Biochemist: The target is elongation factor 1-beta from a Euryarchaeota archaeon: MGSVAVTFRVMPDDPETDLERLKSRIRERLTGSLRDLREQPVAFGLTAILAVALVSDAEGGSDRLEETLAAIPGVGSVETIDVTLV

The starting binder is a nanobody, numbered sequentially along its chain: EVQLVESGGGLVQPGGSLTLSCAASGFILGNNPSAWYRQAPGKKRELVAGIFNSGSINYMDSVKGRFTISRDNAKNSVYLQMNSLRAEDTAVYYCATMLQIRRGGYSTNITLWGQGTLVTVSS

Folding the sequences together gives this model.
């Protein structure tokens, strides 16, 4: 059973979004998978959350997590920015 | 070819008004975060106004109440209505948008910039 570390960049939908609450929601939704959360300032006054999660290397694993993250209140978009076998 | 094209800049008297337009071509703006920046000679480029995925809007303090950003998806465009213009508003104004691209199993946001349009506020 192979695993990959996937890094998602989670963009808030508003520069005034409470980032600590957003991080808490991400931890809750990705319980067991989540390895890391950190903030990354980006353009337009937004601060993104970088979330590193372990997923199965089976097709669709990271897509499911991406959809889960995109459904969190306060999320404007989700990018998959890195995939590394572990 | 994807691009943003600004128009509407020019010479205007203090207290006057201008409408800047930013037309997207080669892609659909949709709810993409978009912004107007400006850069005066010898100064850093600064964020003037932003409009975000949710439709939330943010302005720099010195333009609040005078400038209005808007998005018209039917025209695939972002606008900046500038009223009560002052000499310190003189700058090159740039439109920018975040464009999400998918490549294989990845998606990424890039920032796409227009060429700029000059606004001069002078008596």
């Amino acid at each position: 059973m192979g695993s990959v570390a996937v890094t998602f960049r989670v963009m808030p939908d508003d520069p005034e979004t409470d980032l600590e609450r957003l991080k808490s929601r991400i931890r809750e939704r990705l319980t067991g998978s989540l390895r890391d959360l950190r903030e990354q300032p980006v353009a337009f006054g937004l601060t993104a959350i970088l979330a590193v999660a372990l997923v199965s290397d089976a097709e669709g694993g990271s897509d499911r997590l991406e959809e889960t993250l995109a459904a969190i209140p306060g999320v404007g978009s989700v990018e998959t920015i890195d995939v590394t076998l572990v | 070819e994807v691009q943003l094209v600004e128009s509407g800049g020019g010479l205007v008297q203090p207290g006057g008004s201008l409408t800047l337009s930013c037309a997207a071509s080669g892609f659909i703006l949709g709810n993409n975060p978009s912004a107007w920046y400006r850069q005066a000679p010898g100064k850093k480029r600064e964020l003037v106004a932003g409009i975000f995925n949710s439709g939330s809007i943010n302005y720099m303090d010195s333009v609040k109440g005078r400038f209005t950003i808007s998005r018209d998806n039917a025209k695939n465009s972002v606008y900046l209505q500038m009223n009560s213009l002052r000499a310190e508003d003189t700058a090159v104004y740039y439109c920018a948008t975040m464009l999400q691209i998918r490549r294989g199993g990845y998606s990424t946001n890039i920032t796409l910039w227009g060429q700029g349009t000059l606004v001069t506020v002078s008596s």

Structural biologist: Every structure and outcome here is a computed prediction, not a measurement.

Biochemist: If the binder's serine 56 is changed to glutamate, would you call the result a stronger or weaker binder?

Structural biologist: Much weaker, by prediction. Ser56, in CDR2, rests against the target's Asp14 and hydrogen-bonds to it. The variant cannot be placed reliably on the target, but glutamate would set one negative charge beside another, so repulsion is a likely cause.

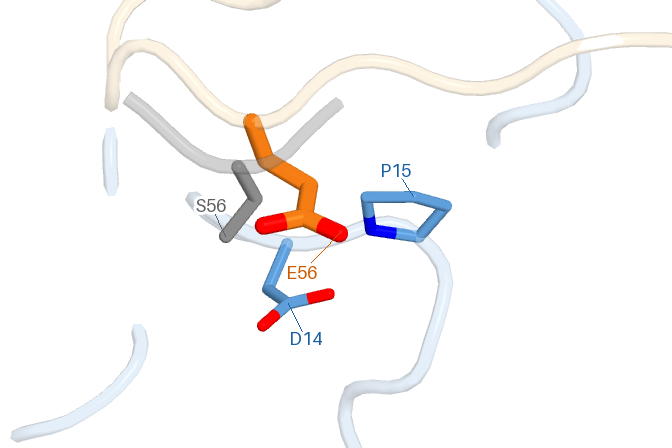
Serine 56 to glutamate near target Asp14 and Pro15, with the old side chain gray, the new one orange and target residues blue. In every panel, a dashed line is a polar contact in that particular model; the discussion ignores those that don't recur across predictions.

Biochemist: Could serine 34 to methionine, phenylalanine 52 to tyrosine, serine 107 to tyrosine and asparagine 109 to glutamine together give the binder a tighter hold?

Structural biologist: No, a looser hold is predicted. In the parent, Ser34 grazes target Phe44, Phe52 lies against target Pro15, Phe44 and Leu46, and Ser107 and Asn109 hydrogen-bond to target Thr80 and Glu79, respectively. With four substitutions and no dependable pose, I cannot single out a cause.

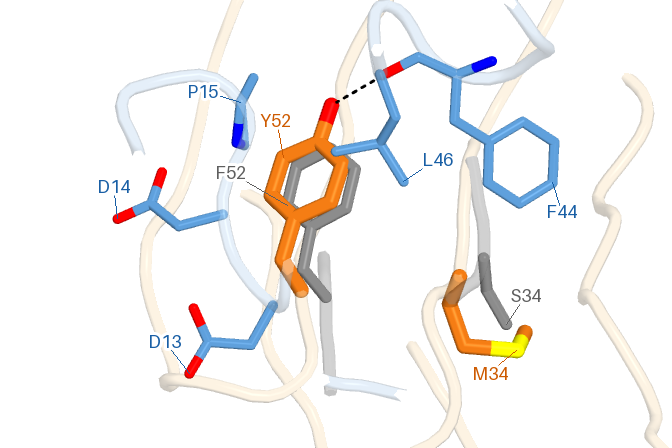
Phenylalanine 52 to tyrosine and serine 34 to methionine, with target Pro15, Phe44 and Leu46.

Biochemist: Is asparagine 109 to tyrosine deleterious to binding?

Structural biologist: Yes, it is predicted to be. This CDR3 asparagine hydrogen-bonds to target Glu79 through both backbone and side chain. The variant's placement is uncertain, but a bulky ring probably cannot reproduce the short amide's geometry.

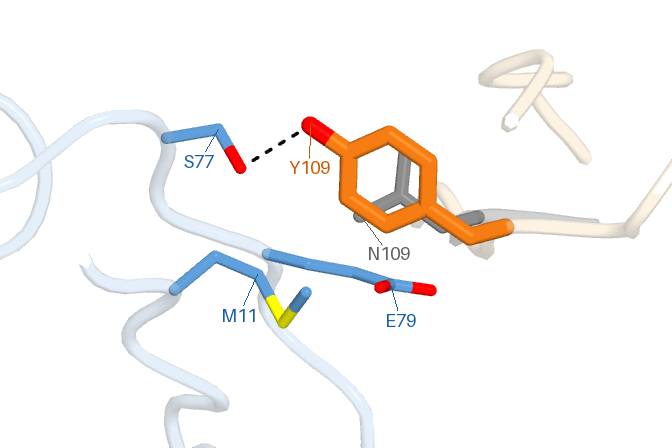
Asparagine 109 to tyrosine, with target Met11, Ser77 and Glu79.

Biochemist: Does phenylalanine 52 to glutamine help or hurt?

Structural biologist: It hurts predicted binding badly. The CDR2 ring covers a nonpolar patch formed by the target's Pro15, Phe44 and Leu46. No convincing complex emerges with glutamine, which is presumably too polar and narrow to shield that patch from water.

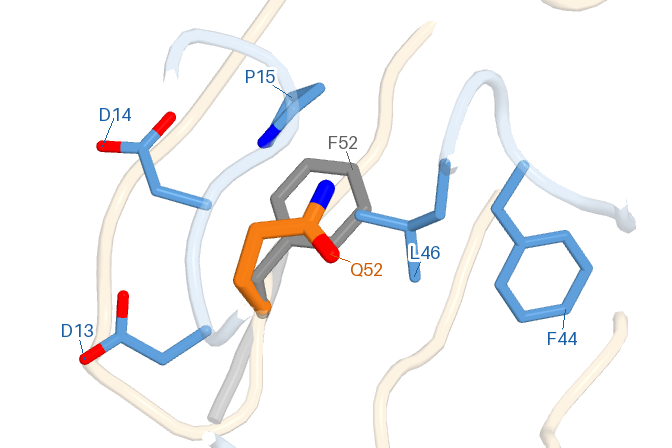
Phenylalanine 52 to glutamine, laid onto the parent's pose, with target Pro15, Phe44 and Leu46.

Biochemist: Tighter or looser binding after methionine 98 to tryptophan plus glycine 105 to threonine?

Structural biologist: Far looser in the model, with no trustworthy pose. Both sit in CDR3, where Met98 nestles among target Met11, Ala43, Phe44 and Leu46, while Gly105 only brushes target Thr80. A rigid indole may not fit where flexible methionine does, or threonine may restrict the loop's backbone.

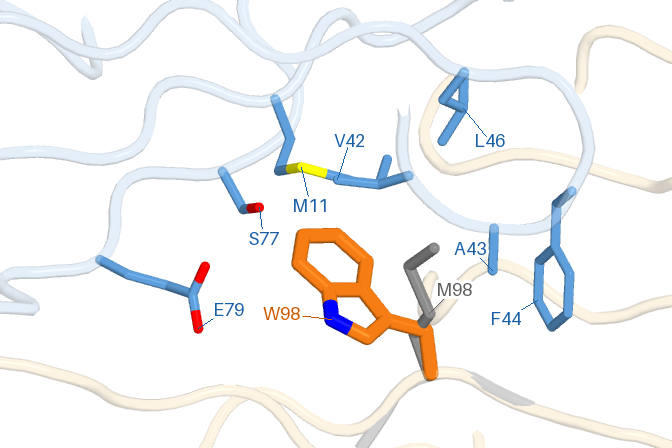
Methionine 98 to tryptophan, laid onto the parent's pose, with target Met11, Ala43, Phe44 and Leu46.

Biochemist: Is binding impaired by combining alanine 35 to glutamate, asparagine 53 to leucine, methionine 98 to histidine and threonine 108 to glutamine?

Structural biologist: Yes, severely, the prediction says. The parent's Ala35 and Met98 both touch target Phe44, Asn53 meets target Asp13 and Gly76, and Thr108 hydrogen-bonds to target Glu79. Burying charged or polar groups around Phe44 could be costly, though the variant's pose is unresolved and any of the four might contribute.

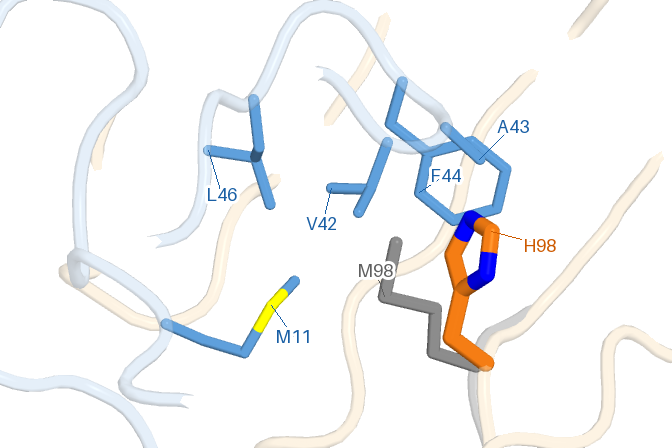
Methionine 98 to histidine, laid onto the parent's pose, with target Met11, Ala43, Phe44 and Leu46.

Biochemist: Would serine 107 to tryptophan make a stronger or weaker binder?

Structural biologist: Stronger, as computed, and it becomes the parent. This CDR3 position keeps its backbone-to-backbone hydrogen bond with target Thr80, though serine's side-chain bond goes. Elsewhere, binder Ser54 gains a backbone bond to target Asp13, while some packing is lost, including binder Tyr106 against target Ile81. The contacts don't clearly explain the gain.

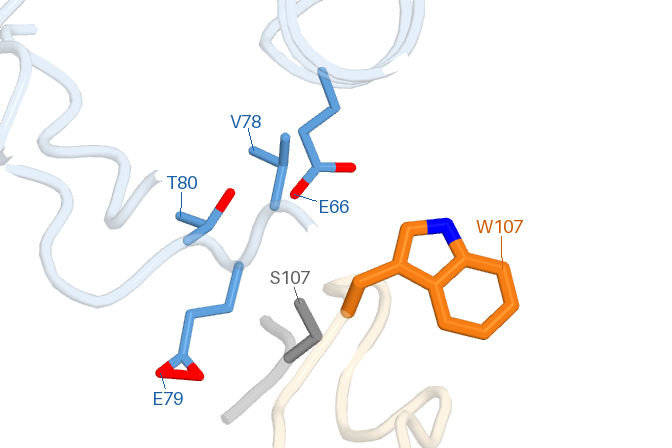
Serine 107 to tryptophan, with target Glu66, Val78, Glu79 and Thr80.

Biochemist: Could changing that tryptophan 107 to arginine tighten the hold?

Structural biologist: Yes, a tighter hold is expected, and arginine is carried forward. The backbone bond to target Thr80 persists and no new contact appears. A positive charge may suit the neighborhood of target Glu66 and Glu79, although no salt bridge is seen.

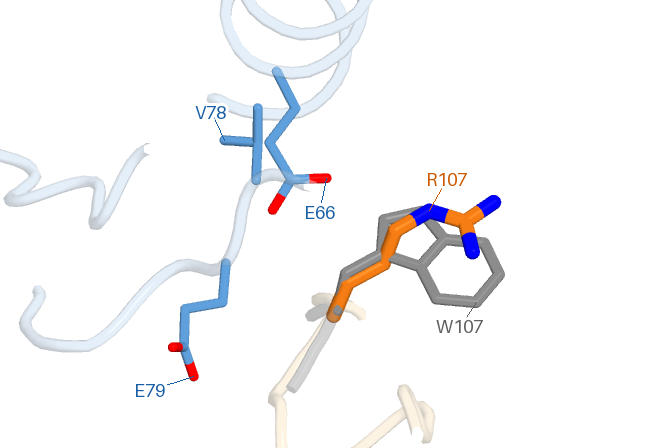
Tryptophan 107 to arginine, with target Glu66, Val78 and Glu79.

Biochemist: Is alanine 35 to tryptophan deleterious?

Structural biologist: Yes, highly deleterious to modelled binding. Either residue at this CDR1 position touches target Phe44. With tryptophan, however, binder Tyr37 loses its hydrogen bond to the Phe44 backbone, binder Ala96 loses contact with Phe44, and binder Met98 leaves target Met11. Alanine's small size seems to leave room for the target's ring to settle in.

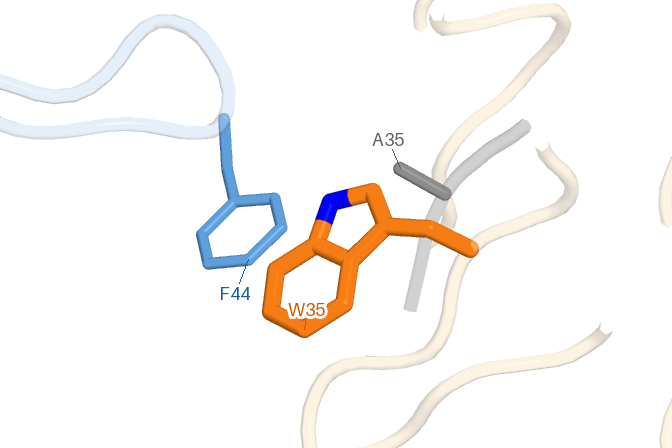
Alanine 35 to tryptophan, with target Phe44.

Biochemist: Does asparagine 58 to arginine, together with glutamine 100 to asparagine, help or hurt?

Structural biologist: It helps predicted binding, and both enter the parent. In CDR2, Asn58 hardly reaches target Pro15, whereas Arg58 lies against it, forms a salt bridge with target Glu16 and hydrogen-bonds to the backbone of target Gly45. In CDR3, Asn100 keeps glutamine's bond to the backbone of target Val78 and adds contact with target Ser77.

Among other gains, binder Arg102 pairs with target Asp63, and the backbone of binder Arg107 bonds to target Glu66. Both loops appear better seated, but neither substitution can take the credit alone.

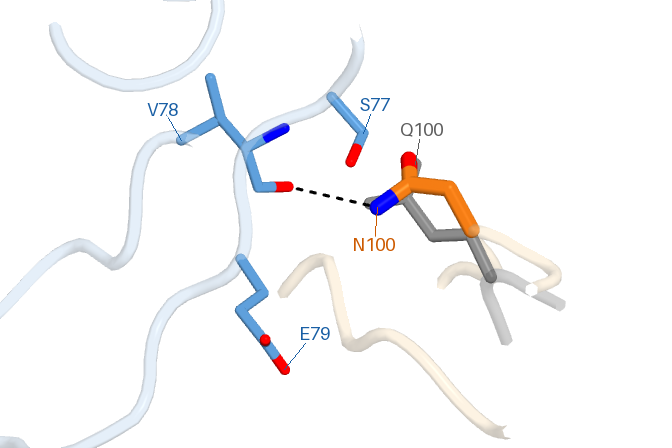
Glutamine 100 to asparagine, with target Ser77, Val78 and Glu79.

Biochemist: Tighter or looser after arginine 107 to tyrosine?

Structural biologist: Much looser, by prediction. Tyrosine still leans on target Glu66, but the position's backbone bonds to Glu66 and target Thr80 disappear, and binder Asn100 releases target Ser77 and Val78. Tryptophan keeps the Thr80 bond in an earlier parent, so I suspect a shifted loop and the lost charge more than rings as such.

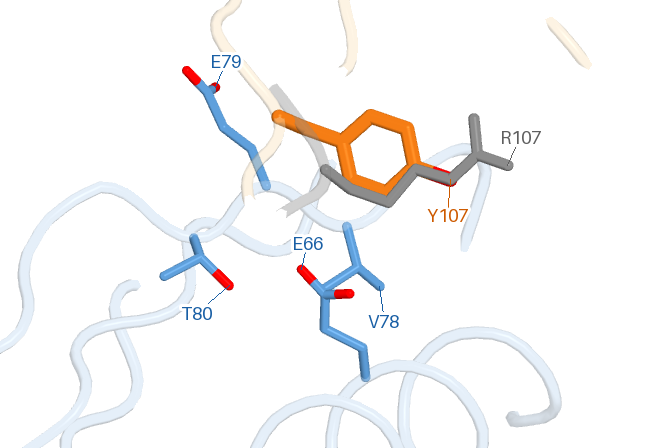
Arginine 107 to tyrosine, with target Glu66, Val78, Glu79 and Thr80.

Biochemist: Is binding impaired by proline 33 to asparagine?

Structural biologist: Yes, greatly impaired in the model. Asparagine still touches target Phe44, as the CDR1 proline does, but other contacts rearrange. Binder Met98 trades target Met11 for Ala43 and Leu46, while binder Arg58 and Asn100 lose target Gly45 and Ser77, respectively. Proline's rigid, nonpolar ring may help keep the surfaces aligned.

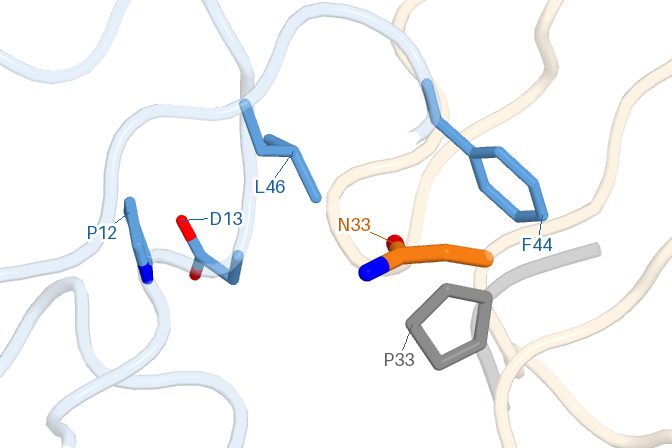
Proline 33 to asparagine, with target Pro12, Asp13, Phe44 and Leu46.

Biochemist: With threonine 108 changed to valine, would you call the binder stronger or weaker?

Structural biologist: Neither; predicted binding is comparable, so the parent keeps threonine. Valine has a similar shape but no hydroxyl, so it gives up the hydrogen bond to target Glu79 and only skims Glu79 and Thr80. Binder Ser54's bond to target Asp14 and binder Arg58's salt bridge with target Glu16 also go, suggesting these polar contacts are dispensable.

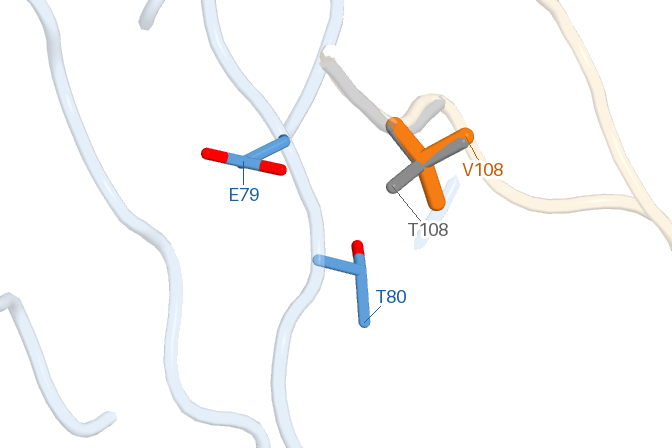
Threonine 108 to valine, with target Glu79 and Thr80.

Biochemist: Could arginine 107 to glycine give a tighter hold?

Structural biologist: No, the computed hold is far looser. Glycine retains the backbone bond to target Thr80 but loses target Glu66 altogether. Over in CDR2, Ser54 also loses bonds to target Asp13 and Asp14. Backbone pairing alone seems insufficient; arginine may supply useful packing and charge, while glycine may leave the loop too mobile.

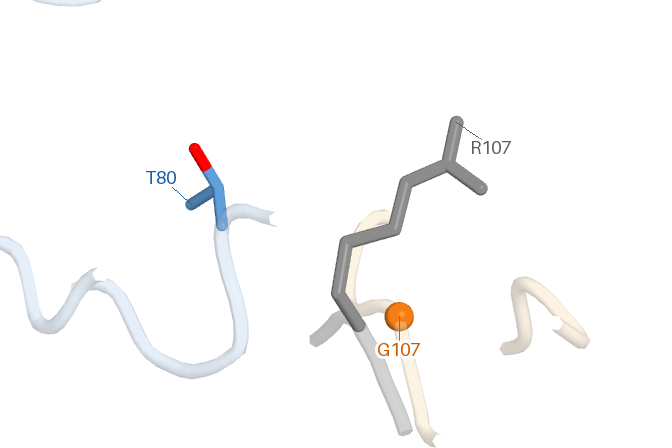
Arginine 107 to glycine, with the parent laid onto the variant's pose beside target Thr80.

Biochemist: Is arginine 102 to tyrosine deleterious to binding?

Structural biologist: Yes, markedly so in the prediction. Arg102, in CDR3, forms salt bridges with target Asp63 and Glu66, both in a helix. Uncharged tyrosine finds no lasting partner, and binder Ser54, Arg58 and Asn100 lose bonds to the target's backbone. The charge pairing probably helps anchor the wider interface.

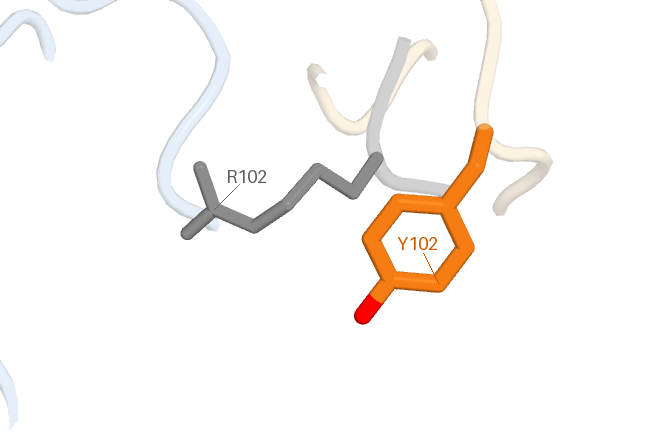
Arginine 102 to tyrosine, with the parent laid onto the variant's pose and no target residue near enough to draw.

Biochemist: Does phenylalanine 52 to arginine, with arginine 58 to leucine, help or hurt?

Structural biologist: It is predicted to hurt a great deal, and no reliable pose emerges. Arg52 would bring charge to the target's nonpolar Pro15, Phe44 and Leu46, while Leu58 cannot make arginine's polar bonds to target Glu16 and Gly45. Either could be responsible.

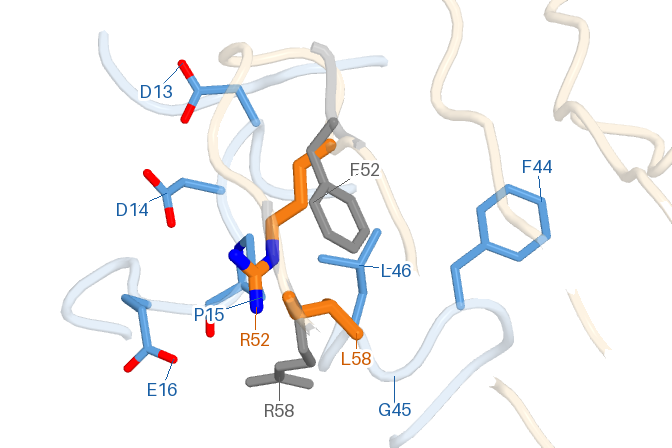
Phenylalanine 52 to arginine and arginine 58 to leucine, laid onto the parent's pose, with target Pro15, Glu16, Phe44, Gly45 and Leu46.

Biochemist: Tighter or looser after phenylalanine 52 to tyrosine, serine 54 to threonine, serine 56 to arginine and threonine 108 to valine?

Structural biologist: Tighter, as modelled, and all four are kept. Tyr52 preserves the ring's contacts with target Pro15, Phe44 and Leu46 and adds a hydrogen bond to the Phe44 backbone. Thr54 maintains serine's bonds to target Asp13 and Asp14. Arg56 replaces a hydrogen bond to Asp14 with a salt bridge and stretches along target Asp14, Pro15 and Glu16. Val108 again gives up the bond to target Glu79.

Binder Pro33 and Tyr37 stop packing against Phe44, and binder Asn53 leaves target Gly76. The new hydrogen bond and complementary charge plausibly outweigh those losses, although neither is tested alone.

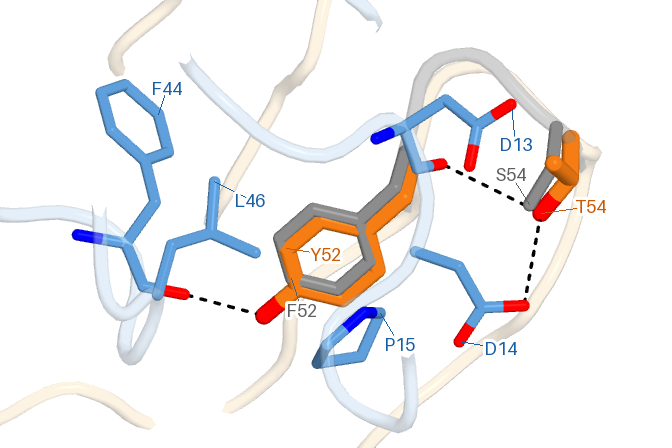
Phenylalanine 52 to tyrosine and serine 54 to threonine, with target Asp13, Asp14, Pro15, Phe44 and Leu46.

Biochemist: Which design is best overall?

Structural biologist: That last variant, which is predicted to bind far better than the starting nanobody and has a confidently modelled interface. It differs by Tyr52, Thr54, Arg56, Arg58, Asn100, Arg107 and Val108.

Its sequence is: EVQLVESGGGLVQPGGSLTLSCAASGFILGNNPSAWYRQAPGKKRELVAGIYNTGRIRYMDSVKGRFTISRDNAKNSVYLQMNSLRAEDTAVYYCATMLNIRRGGYRVNITLWGQGTLVTVSS

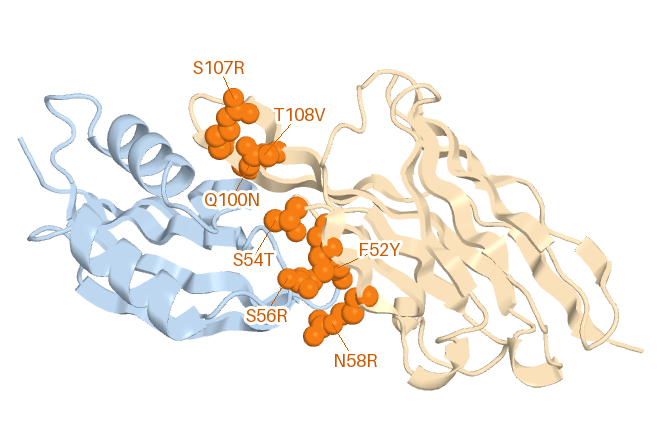
The whole final complex, with the target pale blue, the binder pale orange and side chains that differ from the start as orange spheres.

Biochemist: So what does this target want from a binder?

Structural biologist: The predictions favor a snug, mostly nonpolar pocket around target Phe44. The binder builds it from small Ala35 and Ala96, flexible Met98 and an aromatic ring at 52, supported by Tyr37, Leu47 and Thr111, with proline preferred at 33.

Around that pocket, they favor positive charge facing the target's acidic patches: binder Arg56 and Arg58 near target Asp14 and Glu16, and binder Arg102 and Arg107 near target Asp63 and Glu66. Short polar side chains at binder positions 54, 100 and 109 supply hydrogen bonds to the target's Asp13 loop and its strand from Ser77 to Glu79. Position 108 accepts either threonine or valine.

They argue against bulk at 35 or 109, glutamine at 52, negative charge at 56, and giving up the arginines at 102 and 107. Replacing Met98 also looks risky, though that evidence comes only from combined substitutions.